# A Nanobody Against a DUF4440 Domain-Containing Protein

The site on this bacterial DUF4440 domain-containing protein posed a problem of mixed chemistry. Leucine, isoleucine and aromatic side chains lay among carboxylates and lysines, so a partner had to cover nonpolar surface without stranding charges away from water. All structures and outcomes described here came from computation, not experiment.

Target sequence: MNKTVENQIINAEECLRQAMLASDVTVLNELLAPEILITSHLGELLKKQDDIGAHESGLIKIHELEPSEQHIQIHGEVAIVSVRMKITGSYNGSPANGDFRFTRVWAVSSRGSWHIVAAHIGKIS

Starting nanobody (VHH): QLQLVESGGGLVQAGGSMRLSCAASRNAHPIAMGWHRQAPGKQRELVAKISSSGTNYADSVKGRFTISRDNTKNTVYLQMNSLKVEDTAVYYCAAAPYVITDYYWGQGTQVTVSS

Folding the sequences together gives this model.
């Protein structure tokens, strides 16, 4: 196992988590690939701006984003992360809480940094 | 709170046309919006949906129904042409606000197609 790459992915995942909590659209823009494919827990297929736009507008507010059961697989310049996320937050003033498992695919960009090229969100009921 | 208000339903003869509208609350920007319908004695089924990734239609309405969205008004429209008696149902607007939220639903509007 490449410990340096694994540490890079651990750090990237924490950076993402903090950016989501802060609605830091500058960091979110850096971490999400332009062509990212996002599948919501309802099966909706989404693009990068669908996610970032909610943070930018202030409609989504994430108060708690608690990770557990994180698994990382390194495949050269691709890393697959599966992580459970307990979320409390609001959308446009209504509760948006849940317990989810995120699968994220990280890839090395042309600039040599890690960014997310795919994400799938499953609800844990 | 995200609220969805449908309008445009009613009675129409087979072969006719009807347009449904659904307005989402001001300052809401749902990632996906669409229409579902429930005929008497049947389960609610997807009719059409629209997002930044495109449109999707139930096979039974392809070529007859068209969904469109006006993002400046947070409104989705369903143009229904060549209506059949089988299209008779309560039509519900649905919206997915964000990647981790559940669907929000309108109150429904009745569409009745008479022969």
């Amino acid at each position: 196992m490449n410990k340096t790459v694994e540490n890079q992915i651990i750090n990237a995942e924490e950076c993402l988590r903090q950016a989501m909590l802060a609605s830091d659209v500058t960091v979110l823009n850096e971490l999400l690939a332009p062509e990212i494919l996002i599948t919501s827990h309802l099966g909706e297929l989404l693009k990068k701006q669908d996610d970032i736009g909610a943070h930018e507008s202030g409609l989504i507010k994430i108060h708690e984003l608690e990770p557990s059961e994180q698994h990382i697989q390194i495949h050269g310049e691709v890393a697959i992360v599966s992580v459970r996320m307990k979320i409390t937050g609001s959308y446009n003033g209504s509760p948006a809480n849940g317990d989810f498992r995120f699968t994220r695919v990280w890839a090395v960009s042309s600039r040599g940094s890690w960014h997310i090229v795919a994400a799938h969100i499953g609800k844990i009921s | 709170q995200l609220q969805l208000v449908e309008s445009g339903g009613g009675l129409v003869q087979a072969g006719g046309s009807m347009r449904l509208s659904c307005a989402a609350s001001r300052n809401a920007h749902p990632i996906a919006m669409g229409w579902h319908r429930q005929a008497p004695g049947k389960q609610r089924e997807l009719v059409a949906k629209i997002s930044s990734s495109g449109t999707n239609y139930a096979d039974s309405v392809k070529g007859r129904f068209t969904i469109s969205r006006d993002n400046t008004k947070n409104t989705v429209y369903l143009q229904m042409n060549s209506l059949k008696v089988e299209d008779t149902a309560v039509y519900y607007c649905a919206a997915a606000p964000y990647v981790i939220t559940d669907y929000y639903w309108g109150q429904g509007t009745q569409v009745t197609v008479s022969s």

Residues are numbered sequentially along each chain, not by antibody convention. Each step was made on the best design so far and compared with it.

## The CDR3 tip and neighbouring loops

The first step was I100K. In CDR3, Ile100 had rested against target Ile87 and Phe100, its backbone hydrogen-bonded to His41. The binder's predicted grip loosened greatly. No reliable bound arrangement emerged, probably because a charge was poorly tolerated among nonpolar side chains.

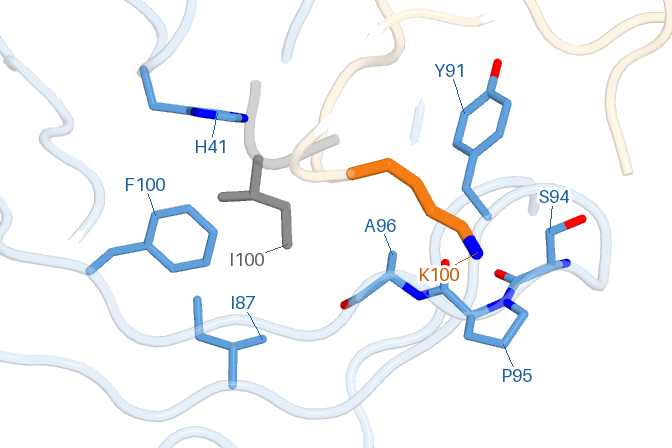
I100K laid onto the earlier pose, with the old side chain gray, the new one orange, and target residues, including His41, Ile87 and Phe100, blue. Each close-up shows one of several predicted models, with close polar atoms joined by dashes; the discussion ignores those that don't recur across predictions.

V99I enlarged a valine that touched target Ser40, Leu46 and Ile121. The modelled interface was about as stable as before, and valine stayed. Isoleucine met Leu46 and Ile121 but not Ser40, so its extra carbon apparently added little.

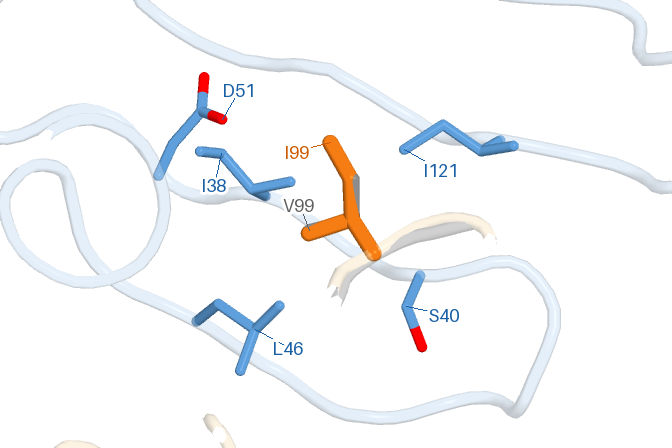
V99I among target Ser40, Leu46 and Ile121.

In CDR1, A32I replaced an alanine lying against target Glu44. Predicted engagement intensified, and the replacement was carried forward. Isoleucine kept that contact and also reached target Leu46, plausibly burying nonpolar surface beyond the reach of a methyl group.

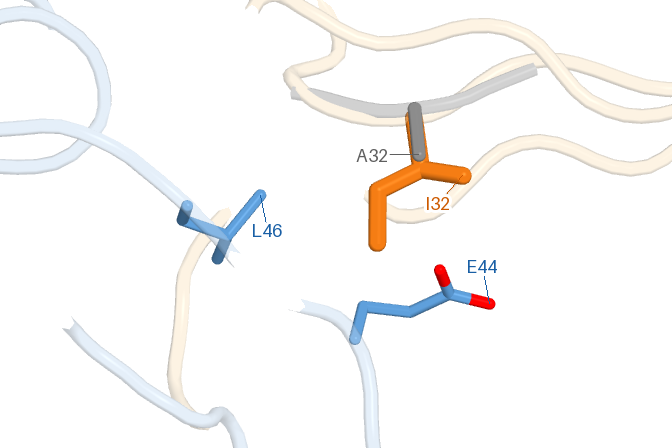
A32I beside target Glu44 and Leu46.

Y98W altered a CDR3 tyrosine that hydrogen-bonded to target Asp51 and His55 and lay against Asp51, Ala54, Ile60 and Tyr91. Binding dropped, according to the model. Tryptophan touched target Ala54, Ile60 and Ile62 but gave up the hydrogen bonds and Tyr91, suggesting that the larger ring fitted less well.

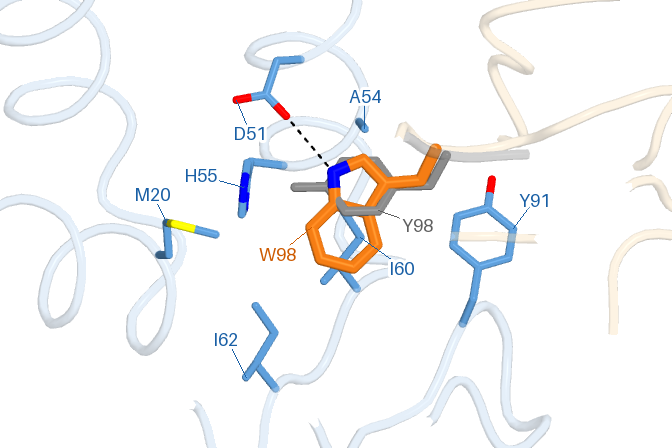
Y98W among target Asp51, His55, Ile60, Ile62 and Tyr91.

S52K/Y98L changed the same tyrosine along with Ser52 of CDR2, which hydrogen-bonded to target Asp50 and, through its backbone, to Lys47. The variant was predicted to bind far more loosely. It could not be placed with confidence, and the loss could not be assigned to either replacement alone.

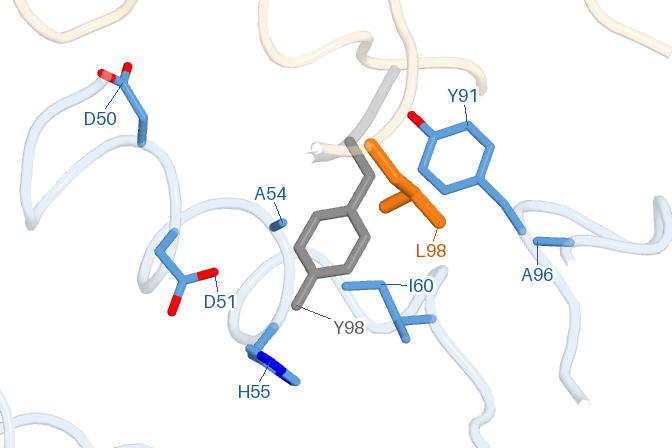
Y98L near target Asp51, His55, Ile60 and Tyr91.

## The surface around target Leu42 and Leu46

D102N removed the charge from a CDR3 aspartate that formed a salt bridge with target Lys123. The computed grip loosened. Asparagine only grazed target His41, Leu42 and Lys123; since it resembles aspartate in size, the missing charge was the likely cause.

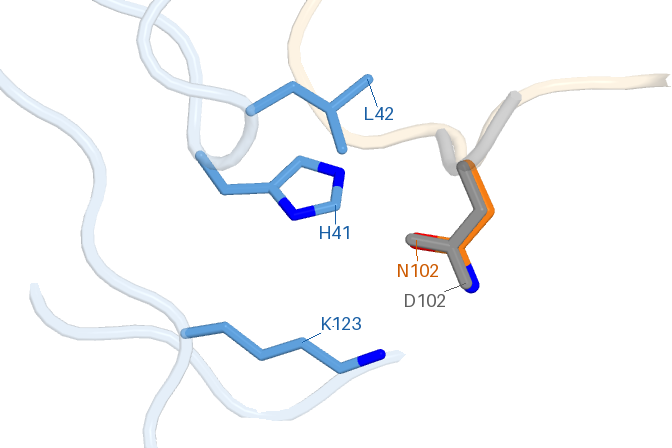
D102N beside target His41, Leu42 and Lys123.

Y103D replaced the adjacent tyrosine, which leaned on target Leu42 and hydrogen-bonded to Glu44. The interface was predicted to be far less stable. No dependable pose was found; presumably aspartate both uncovered the leucine and repelled the glutamate.

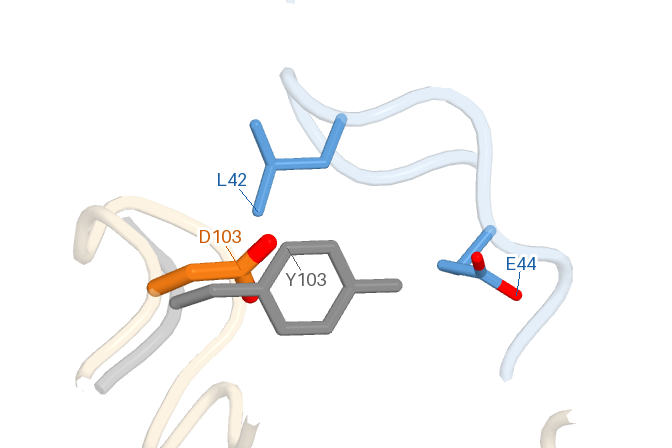
Y103D beside target Leu42 and Glu44.

In CDR2, S51G removed a side chain that merely brushed target Leu45 and Leu46. Predicted engagement persisted almost unchanged, and serine was retained. Glycine made no lasting contact, suggesting that this position contributed little.

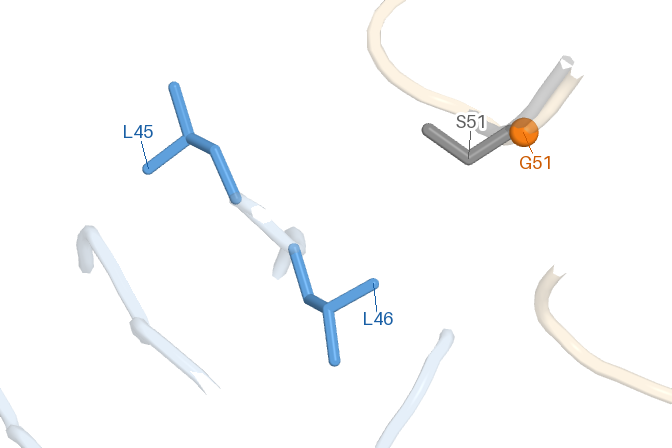
S51G near target Leu45 and Leu46.

Y103K put a positive charge in place of the tyrosine spanning target Leu42 and Glu44. Modelled binding dropped. Lysine scarcely reached Leu42 and formed no salt bridge with Glu44, so a complementary charge on a flexible chain seemed a poor substitute for the phenol ring.

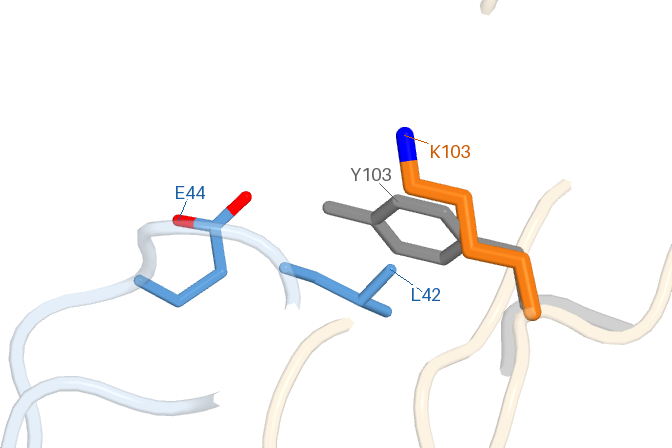
Y103K beside target Leu42 and Glu44.

## CDR1 and the flanks of CDR3

H29N changed a CDR1 histidine whose backbone hydrogen-bonded to target Tyr91. The variant was expected to bind much like the best design so far and was not adopted. Asparagine preserved the bond, probably because it required no particular side chain.

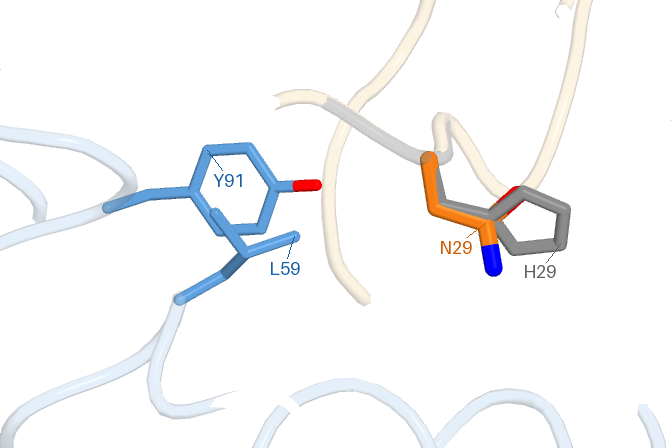
H29N near target Leu59 and Tyr91.

Y103F removed only the hydroxyl through which binder Tyr103 bonded to target Glu44. The predicted grip loosened. Phenylalanine still covered target Leu42, which pointed to the hydrogen bond as a contributor, although a backbone bond from binder Asn27 to target Asn92 also disappeared.

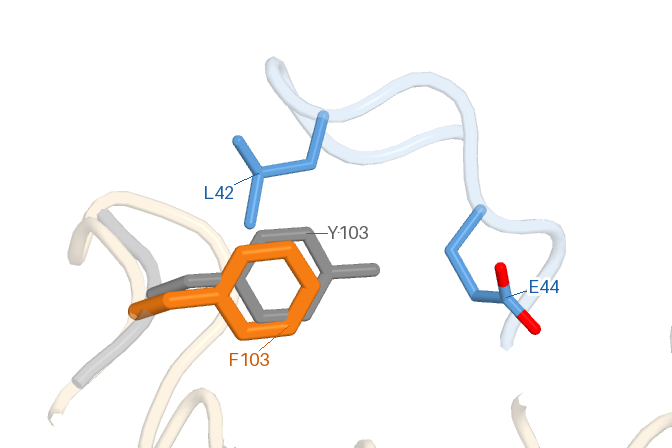
Y103F beside target Leu42 and Glu44.

Y103L/Y104G replaced that tyrosine and its neighbour, which lightly touched target Ser94 and Pro95. The modelled interface was less stable. Leucine met target Leu42 without bonding to Glu44, and glycine had no consistent partner. The result fitted a need for the Tyr103 hydroxyl, though either replacement could have contributed.

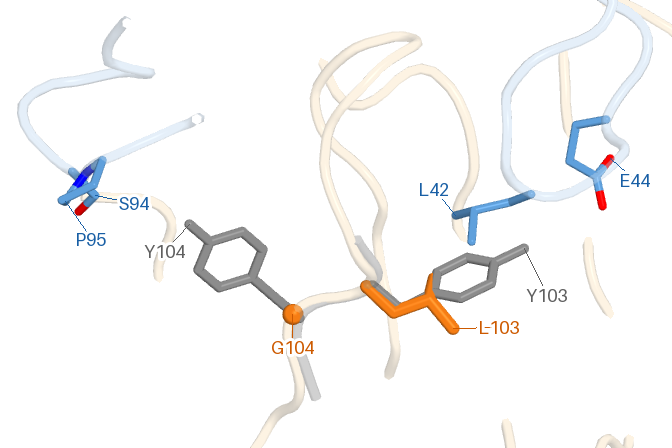
Y103L/Y104G with target Leu42, Glu44, Ser94 and Pro95.

V99L/Y103M altered the valine then resting on target Leu46 and Ile121, together with the tyrosine at target Leu42 and Glu44. Computed engagement waned. Leucine added contacts with target Ile38 and Asp51, while methionine kept Leu42 but lost the hydrogen bond. Any benefit from the wider packing was apparently outweighed, but leucine was never tested alone.

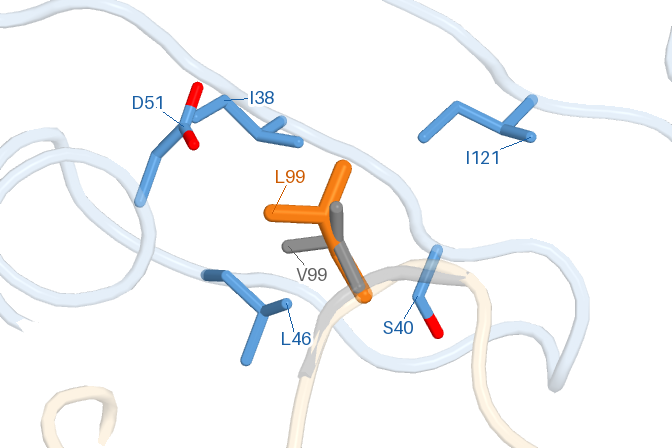
V99L among target Ile38, Leu46, Asp51 and Ile121.

A28I enlarged a CDR1 alanine that skimmed target Leu59, Tyr91 and Asn92. Binding held about steady in the model, and alanine stayed. Isoleucine settled against those residues, but binder Asn27 and His29 lost their backbone hydrogen bonds to the target, perhaps cancelling the gain.

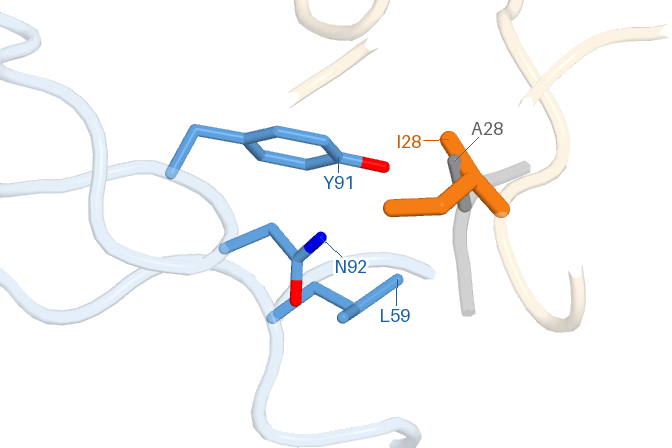
A28I beside target Leu59, Tyr91 and Asn92.

## From the base of CDR3 to target Tyr91

A96L replaced a CDR3 alanine in faint contact with target Leu42. The variant was predicted to bind more tightly and became the best design so far. Leucine itself only grazed target Leu42 and Glu44, while some packing elsewhere lapsed, as did the salt bridge from binder Asp102 to target Lys123. The contacts did not explain the improvement.

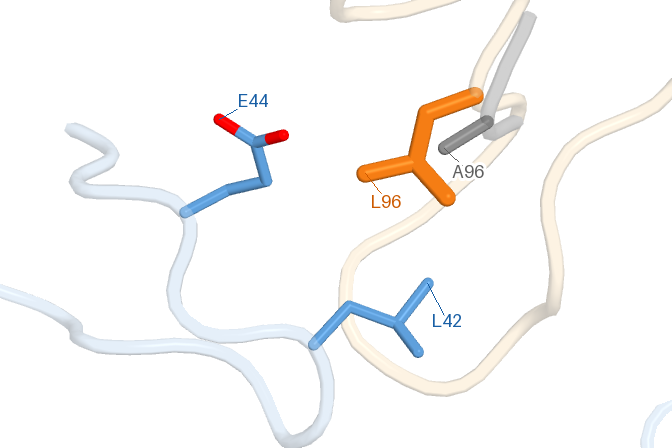
A96L near target Leu42 and Glu44.

P97F/T101G changed a proline lying against target Tyr91 and a threonine whose backbone bonded to target His41. The computed grip tightened, and both replacements were kept. Both contacts survived, and binder Leu2, in the framework, now met Tyr91 too. Binder Ser52 regained its backbone bond to target Lys47, while binder Tyr98 left target Asp51 and Ala54 for Ala96. Aromatic packing and a more pliant loop may each have helped.

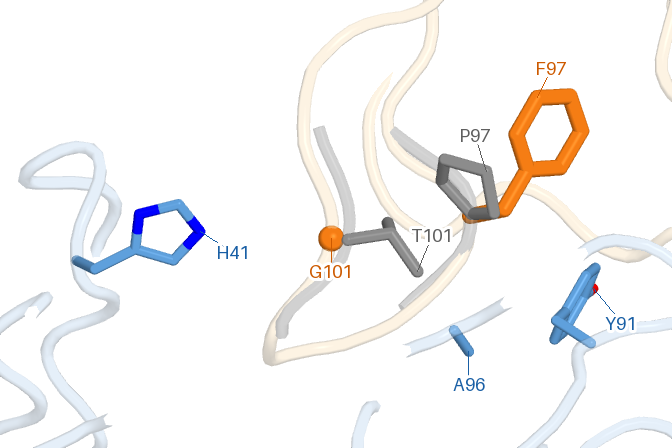
P97F/T101G with target His41, Tyr91 and Ala96.

F97V shrank the new phenylalanine resting on target Tyr91. The predicted interface was less stable. Valine still touched Tyr91, but binder Leu2 no longer did, suggesting that the larger ring supported a small nonpolar cluster there.

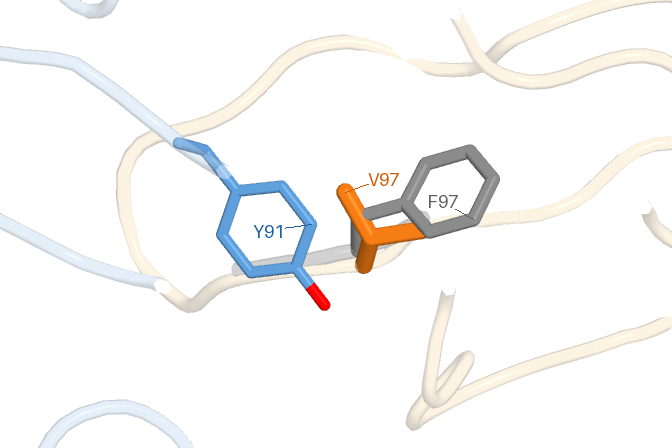
F97V beside target Tyr91.

Y98R replaced the tyrosine now seated among target Ile60, Tyr91 and Ala96. Modelled engagement waned sharply. Arginine reached Ile60 and Tyr91 but not Ala96, and binder Asn27 and His29 lost contacts, although Leu2 and Ile100 gained some. Holding a charge in these largely nonpolar surroundings was probably costly.

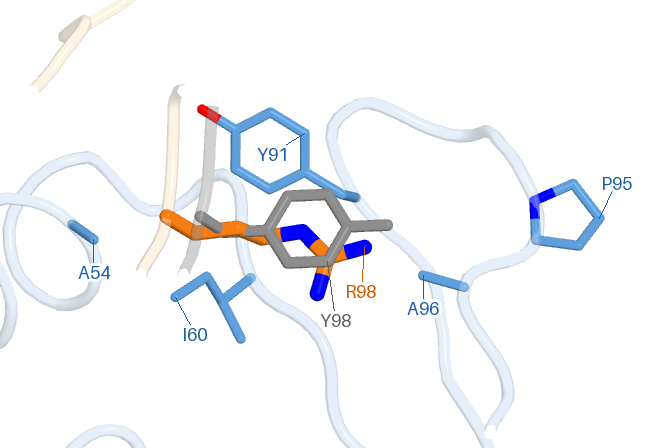
Y98R among target Ile60, Tyr91 and Ala96.

Y98W was tried again in this altered loop, where the tyrosine touched target Ile60, Tyr91 and Ala96. Binding dropped, according to the model. Tryptophan kept those partners and added Ile62, but binder His29 parted from target Leu59 and binder Asn27 from target Asn92. Because the tyrosine had no hydrogen bond to the target to lose here, excess bulk was the likelier explanation for both tryptophan results.

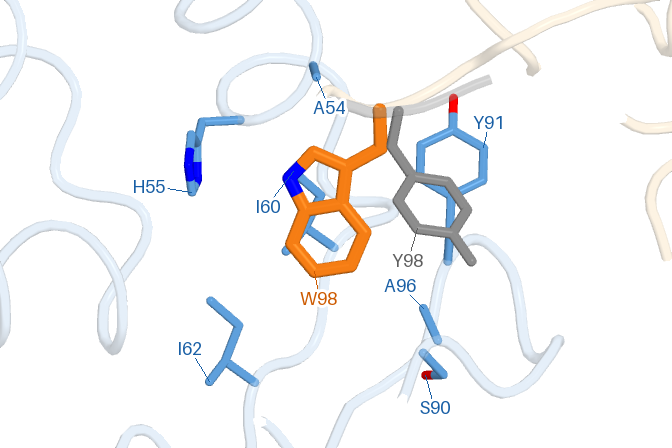
Y98W among target Ile60, Ile62, Tyr91 and Ala96.

## The interface as a whole

The best design of the series carried A32I/A96L/P97F/T101G. It was predicted to bind far better than the start, and its interface was modelled with confidence.

Final sequence: QLQLVESGGGLVQAGGSMRLSCAASRNAHPIIMGWHRQAPGKQRELVAKISSSGTNYADSVKGRFTISRDNTKNTVYLQMNSLKVEDTAVYYCAALFYVIGDYYWGQGTQVTVSS

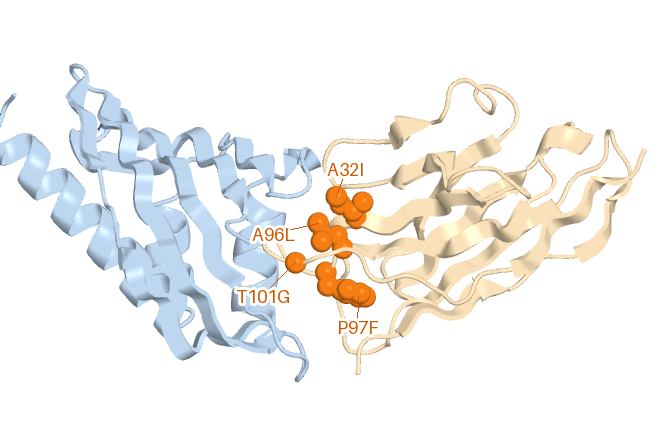
The final complex, with the target pale blue, the binder pale orange and the side chains that differ from the start as orange spheres.

The predictions favored an interface carried mainly by CDR3. They preferred phenylalanine to valine at binder position 97, against target Tyr91, and tyrosine at 98, against target Ile60 and Tyr91. Valine or isoleucine served at 99, beside target Leu46, and a nonpolar residue at 100, against target Ile87 and Phe100. Aspartate at 102 paired with target Lys123, while tyrosine at 103 offered its ring to target Leu42 and its hydroxyl to Glu44. Isoleucine at 32 extended the nonpolar cover from CDR1. Leucine at 96 was favored for unclear reasons, and glycine at 101 was never assessed alone.

The predictions disfavored charged replacements at binder positions 98, 100 and 103, a larger ring at 98, a neutral amide at 102 and loss of the hydroxyl at 103. Added bulk was not enough in itself: the favored design matched nonpolar surface with nonpolar side chains while keeping polar partners for the target's Glu44 and Lys123.